Student: The site on this ArsR/SmtB family transcription factor from Rhodospirillales features a glutamate at the end of a helix, with binder side chains gathered around it.

The target is: MSPDAEGGPTALAESDASHVLTEDAQRAADFLKTLANPWRLRILCALAEGPLAVGVLAARIGAREGLVSQHLMRLRAEGLVRGERNGHNVTYSLTSGPAAEVIAVLHRAFCAR

The starting minibinder is: MDERIERLIREFDEESRKVPPPRHEIAVAINLVYLKLEDEGASEEEVREAFRRLRAIARRNLAGDPEMREAALERLERRRREAERRARRRAAAQ

How do they meet?

Tutor: All structures and outcomes here are computed, not measured. That glutamate is the target's Glu49. Binder helix 2 lies across it and the target helix bearing Ala104 and His107, while helix 4 reaches the target's Pro51 and Glu84. Mutations are always in the binder, and each trial is compared with the running best.

Student: What comes of Lys18 to Arg, His24 to Arg and Glu38 to Asp?

Tutor: Lys18 sits near target Arg108, His24 hydrogen-bonds to Glu49, and Glu38 rests against Ser96. The modelled interaction gets stronger, and all three carry forward. Arg18 still faces a like charge, but Arg24 forms a salt bridge with Glu49, touches Ala112 and hydrogen-bonds to the Cys111 backbone, while Asp38 pairs with target Arg82. The new charge pairs probably help, though neither is tested alone.

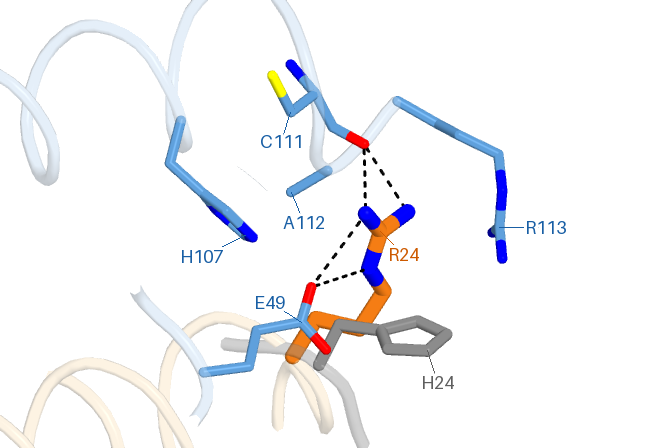
His24 to Arg, old side chain gray and new orange, with target Glu49, Cys111 and Ala112 in blue. In every panel, a dashed line is a polar contact in that particular model; some don't hold up in repeat predictions, and the text doesn't count them.

Student: And Leu32 to Tyr with Arg89 to Phe?

Tutor: Leu32 lies on target Ala100 and Ala104, and Arg89 pairs with Glu84. The modelled interaction gets far weaker, with no reliable placement of the binder. Tyrosine may crowd the alanines, and phenylalanine cannot keep the salt bridge.

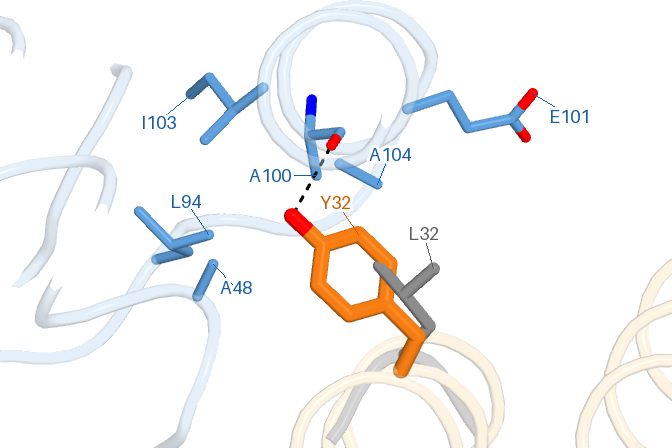
Leu32 to Tyr, near target Ala100 and Ala104.

Student: What about Arg7 to Tyr and Glu25 to Phe?

Tutor: Arg7 pairs with target Glu101, while Glu25 hydrogen-bonds to His107 and touches Arg108 and Ala112. The result is a much weaker modelled interaction. The pose is uncertain, but both rings remove charges that presumably complement the target.

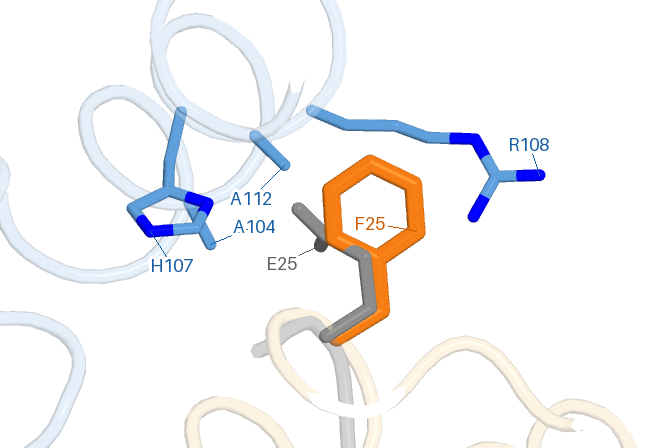
Glu25 to Phe, overlaid on the earlier pose, near target His107 and Arg108.

Student: Arg24 to Ile with Arg86 to Trp?

Tutor: Arg24 links target Glu49 and Cys111, and Arg86 pairs with Glu84 near target Arg82. The modelled interaction weakens sharply, leaving no trustworthy pose. Losing positive charge beside both glutamates is a plausible cause.

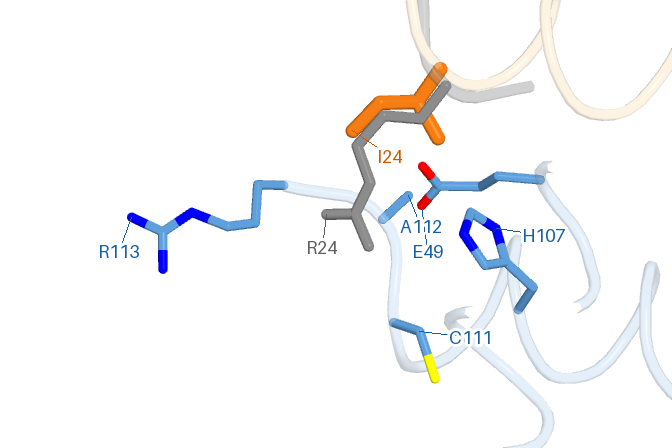
Arg24 to Ile, near target Glu49 and Cys111.

Student: How do Arg24 to Trp and Leu32 to Glu fare?

Tutor: Arg24 holds target Glu49, and Leu32 covers Ala100 and Ala104. The modelled interaction is far weaker, and the binder's position is unresolved. Tryptophan gives up a salt bridge, and a carboxylate probably suits the nonpolar alanines poorly.

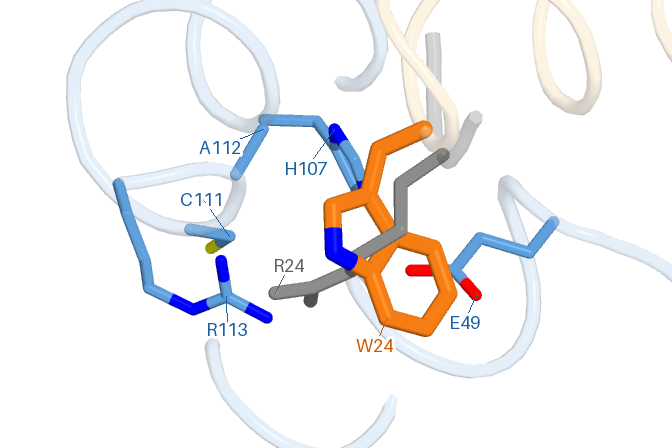
Arg24 to Trp, overlaid on the earlier pose, near target Glu49 and Cys111.

Student: Glu25 to Phe, with Asp38 to Glu?

Tutor: Glu25 bonds to target His107, and Asp38 pairs with Arg82. This greatly weakens the modelled interaction. Phe25 touches only Arg108, and Glu38 finds no steady partner. Binder Leu35 also loses target Leu94, and binder Arg89 loses Glu84, suggesting a wider shift.

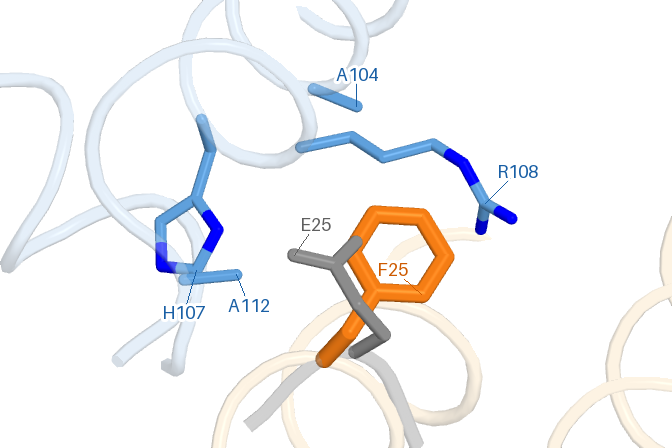
Glu25 to Phe, near target His107 and Arg108.

Student: What happens with Arg18 to Tyr and Arg86 to Trp?

Tutor: Arg18, in a loop, is near target Arg108, and Arg86 is near Arg82 while pairing with Glu84. The modelled interaction gets much weaker. Tyr18 makes no lasting contact, and Trp86 leans on Arg82. The lost salt bridge may outweigh any relief from repulsion.

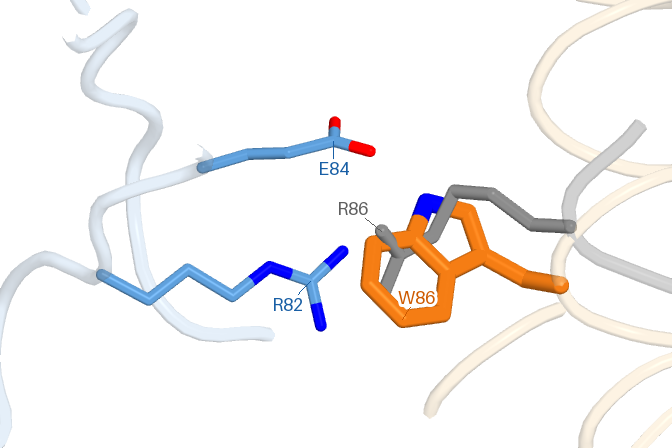
Arg86 to Trp, near target Arg82 and Glu84.

Student: Arg24 to Ile with Arg79 to Ile?

Tutor: Arg24 reaches target Glu49 and Cys111, and Arg79 lies against Pro51. A far weaker modelled interaction follows, without a dependable pose. Short, branched isoleucine may lack the reach at either position.

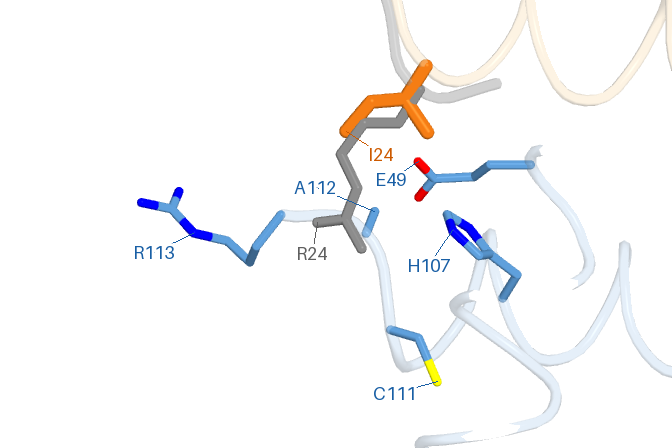
Arg24 to Ile, beside target Glu49 and Ala112.

Student: And Val28 to Ala with Lys36 to Ala?

Tutor: Val28 nestles among target Ala48, Glu49, Ala104 and His107, whereas Lys36 has no steady contact. The modelled interaction weakens greatly, and no clear pose emerges. A gap where valine sat is the likelier explanation.

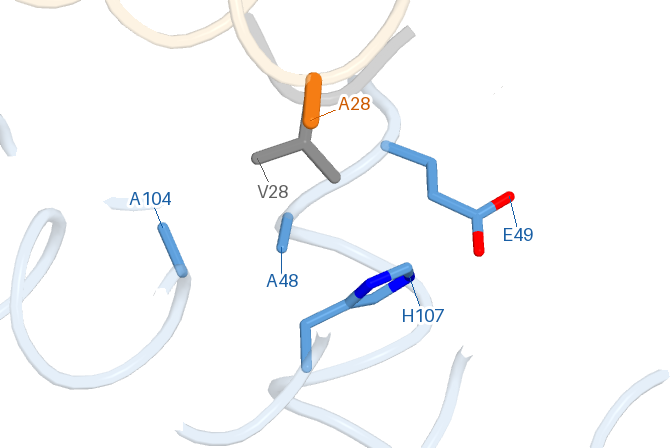
Val28 to Ala, overlaid on the earlier pose, near target Ala48 and Ala104.

Student: Asn31 to Ala with Asp38 to Glu?

Tutor: Asn31 hydrogen-bonds to the target's Ala48 backbone, and Asp38 pairs with Arg82. The modelled interaction is much weaker, its geometry uncertain. Alanine's side chain cannot make that bond, and the longer acid may miss Arg82.

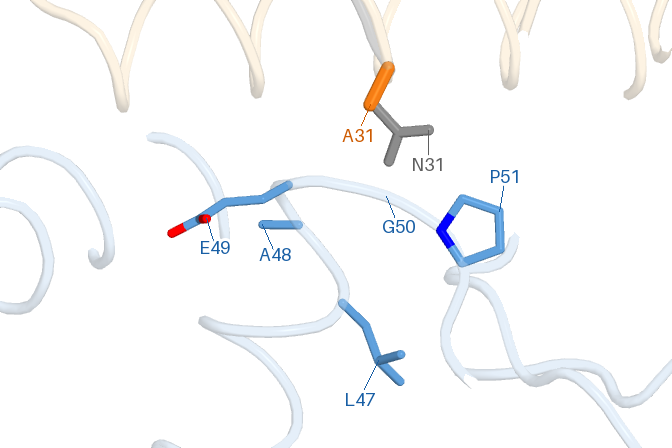
Asn31 to Ala, overlaid on the earlier pose, near target Ala48 and Glu49.

Student: What of Arg24 to Asn, Glu25 to Asp and Asn31 to Tyr?

Tutor: The old residues bond to target Glu49, His107 and Ala48, respectively. The modelled interaction gets far weaker, with no settled pose. The shortened side chains may fall short of their partners, while tyrosine may be too bulky.

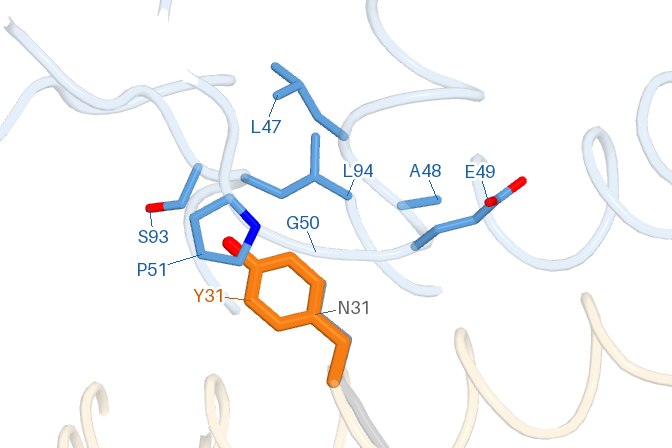
Asn31 to Tyr, overlaid on the earlier pose, near target Ala48 and Gly50.

Student: Glu15 to Pro, Arg18 to Lys and Asn31 to His?

Tutor: Glu15 pairs with target Arg108, Arg18 sits near that same charge, and Asn31 bonds to Ala48. Here the modelled interaction weakens sharply, and placement is unreliable. Proline removes a salt bridge and may distort helix 1, and histidine may not reproduce the amide's bond.

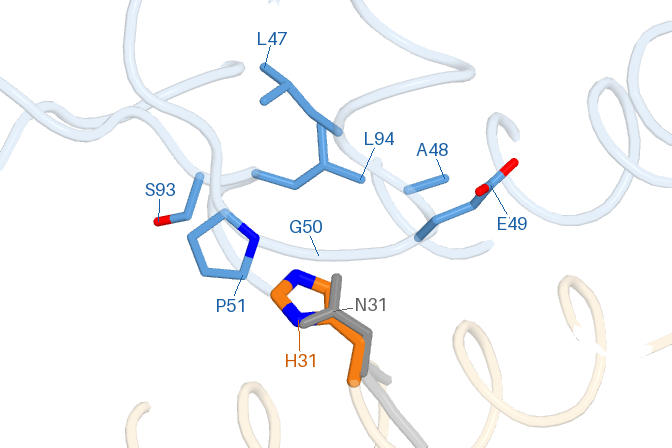
Asn31 to His, overlaid on the earlier pose, near target Leu47 and Ala48.

Student: How about Glu25 to Arg with Arg79 to Lys?

Tutor: Glu25 bonds to target His107, and Arg79 rests on Pro51. The modelled interaction gets weaker. Arg25 touches Arg108 without the His107 bond, and Lys79 only grazes Gly50 and Pro51. Binder Glu15 and Arg89 lose their salt bridges. Extra positive charge near target Arg108 may be unsettling.

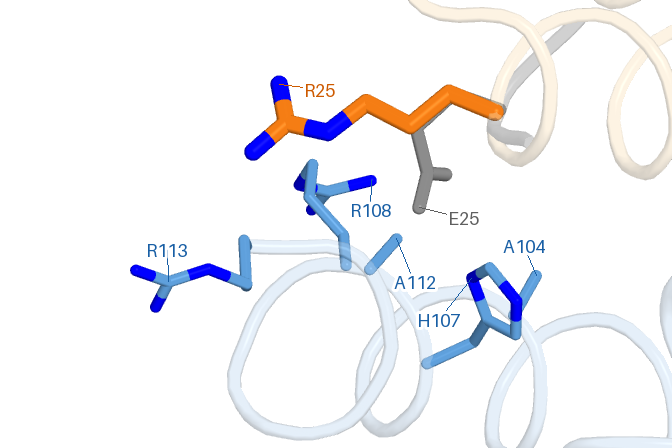
Glu25 to Arg, near target His107 and Arg108.

Student: Glu25 to Tyr, Glu82 to Arg and Arg85 to Ala?

Tutor: Glu25 bonds to target His107. Binder Glu82 faces the like charge of target Glu84, with which Arg85 pairs. The modelled interaction becomes far weaker, with no credible pose. Any gain from reversing the charge is perhaps outweighed by removing the two polar links.

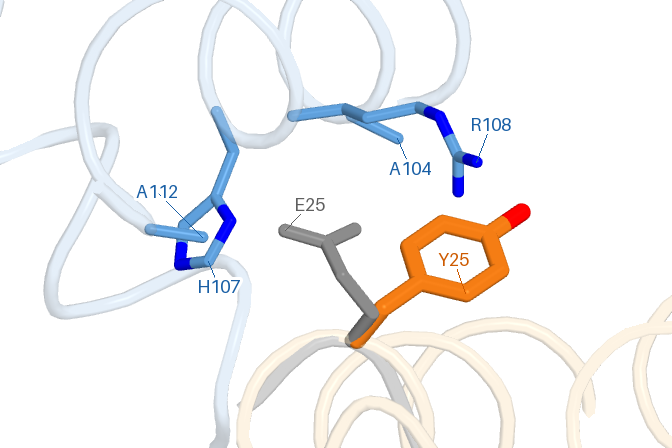
Glu25 to Tyr, overlaid on the earlier pose, near target His107 and Ala112.

Student: And Arg18 to Gln, Glu25 to Trp and Arg75 to Lys?

Tutor: Arg18 neighbours target Arg108, Glu25 bonds to His107, and Arg75 bonds to the Glu49 backbone. This trial gives a much weaker modelled interaction and an uncertain pose. Tryptophan lacks the carboxylate, and lysine may not reach the backbone.

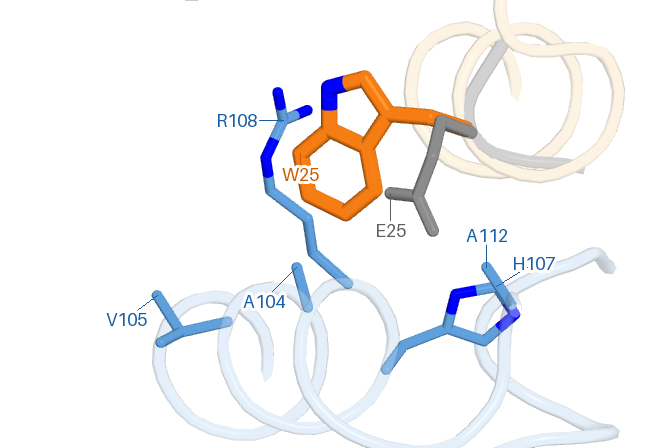
Glu25 to Trp, overlaid on the earlier pose, near target His107 and Arg108.

Student: Ala27 to Asn with Arg79 to Phe?

Tutor: Ala27 touches target Glu49, and Arg79 touches Pro51. The modelled interaction gets stronger, making this the running best. Both new residues keep those partners, while binder Asn31 gains packing against Ala48 and Leu35 gains a backbone hydrogen bond to Ser96. A flat ring may suit proline better than isoleucine or lysine does, though none is tested alone.

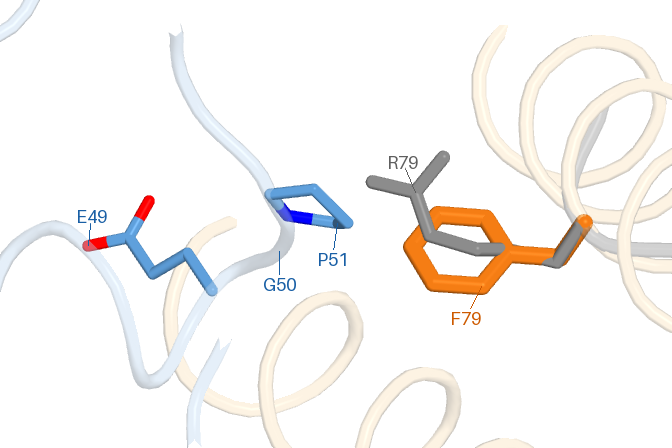
Arg79 to Phe, near target Gly50 and Pro51.

Student: What about Lys36 to Arg and Arg78 to Glu?

Tutor: Lys36 just brushes target Ser96, and Arg78 has no steady partner. The modelled interaction strengthens, and both mutations stay. Neither gains a contact. Elsewhere, binder Glu25 regains its hold on His107 and Arg108, Phe79 adds Gly50, and Leu35 loses its Ser96 hydrogen bond. The contacts do not clearly explain the gain.

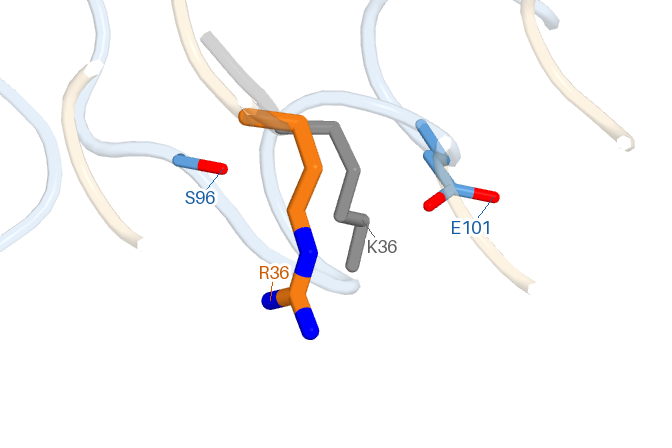
Lys36 to Arg, near target Ser96 and Glu101.

Student: Which design is best overall?

Tutor: The one carrying Arg18, Arg24, Asn27, Arg36, Asp38, Glu78 and Phe79. Its modelled interaction is far stronger than the starting design's, and its interface is confidently predicted.

Its sequence is: MDERIERLIREFDEESRRVPPPRREINVAINLVYLRLDDEGASEEEVREAFRRLRAIARRNLAGDPEMREAALERLEEFRREAERRARRRAAAQ

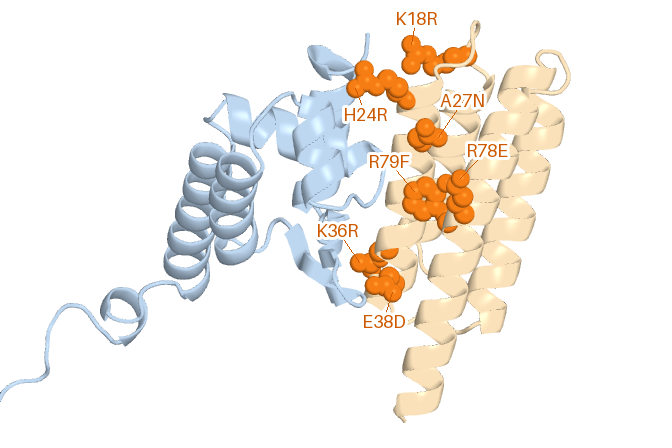
The final complex, target pale blue and binder pale orange, with side chains that differ from the start as orange spheres.

Student: So what does this target want from a binder?

Tutor: On helix 2, the predictions favor nonpolar Val28, Leu32 and Leu35 against the target's alanines and Leu94. Around them they favor matched polar groups: a long cation at 24 for Glu49 and Cys111, glutamate at 25 for His107, a small amide at 31 for the Ala48 backbone, and a short acid at 38 for Arg82. On helix 4 they favor a ring at 79 over Pro51, with arginines facing Glu84 and the Glu49 backbone.

They disfavor aromatics at 25, uncharged replacements at 24, shrinking Val28, replacing Asn31, and bulk or charge at 32. Since every trial combines mutations, each of these preferences remains an inference.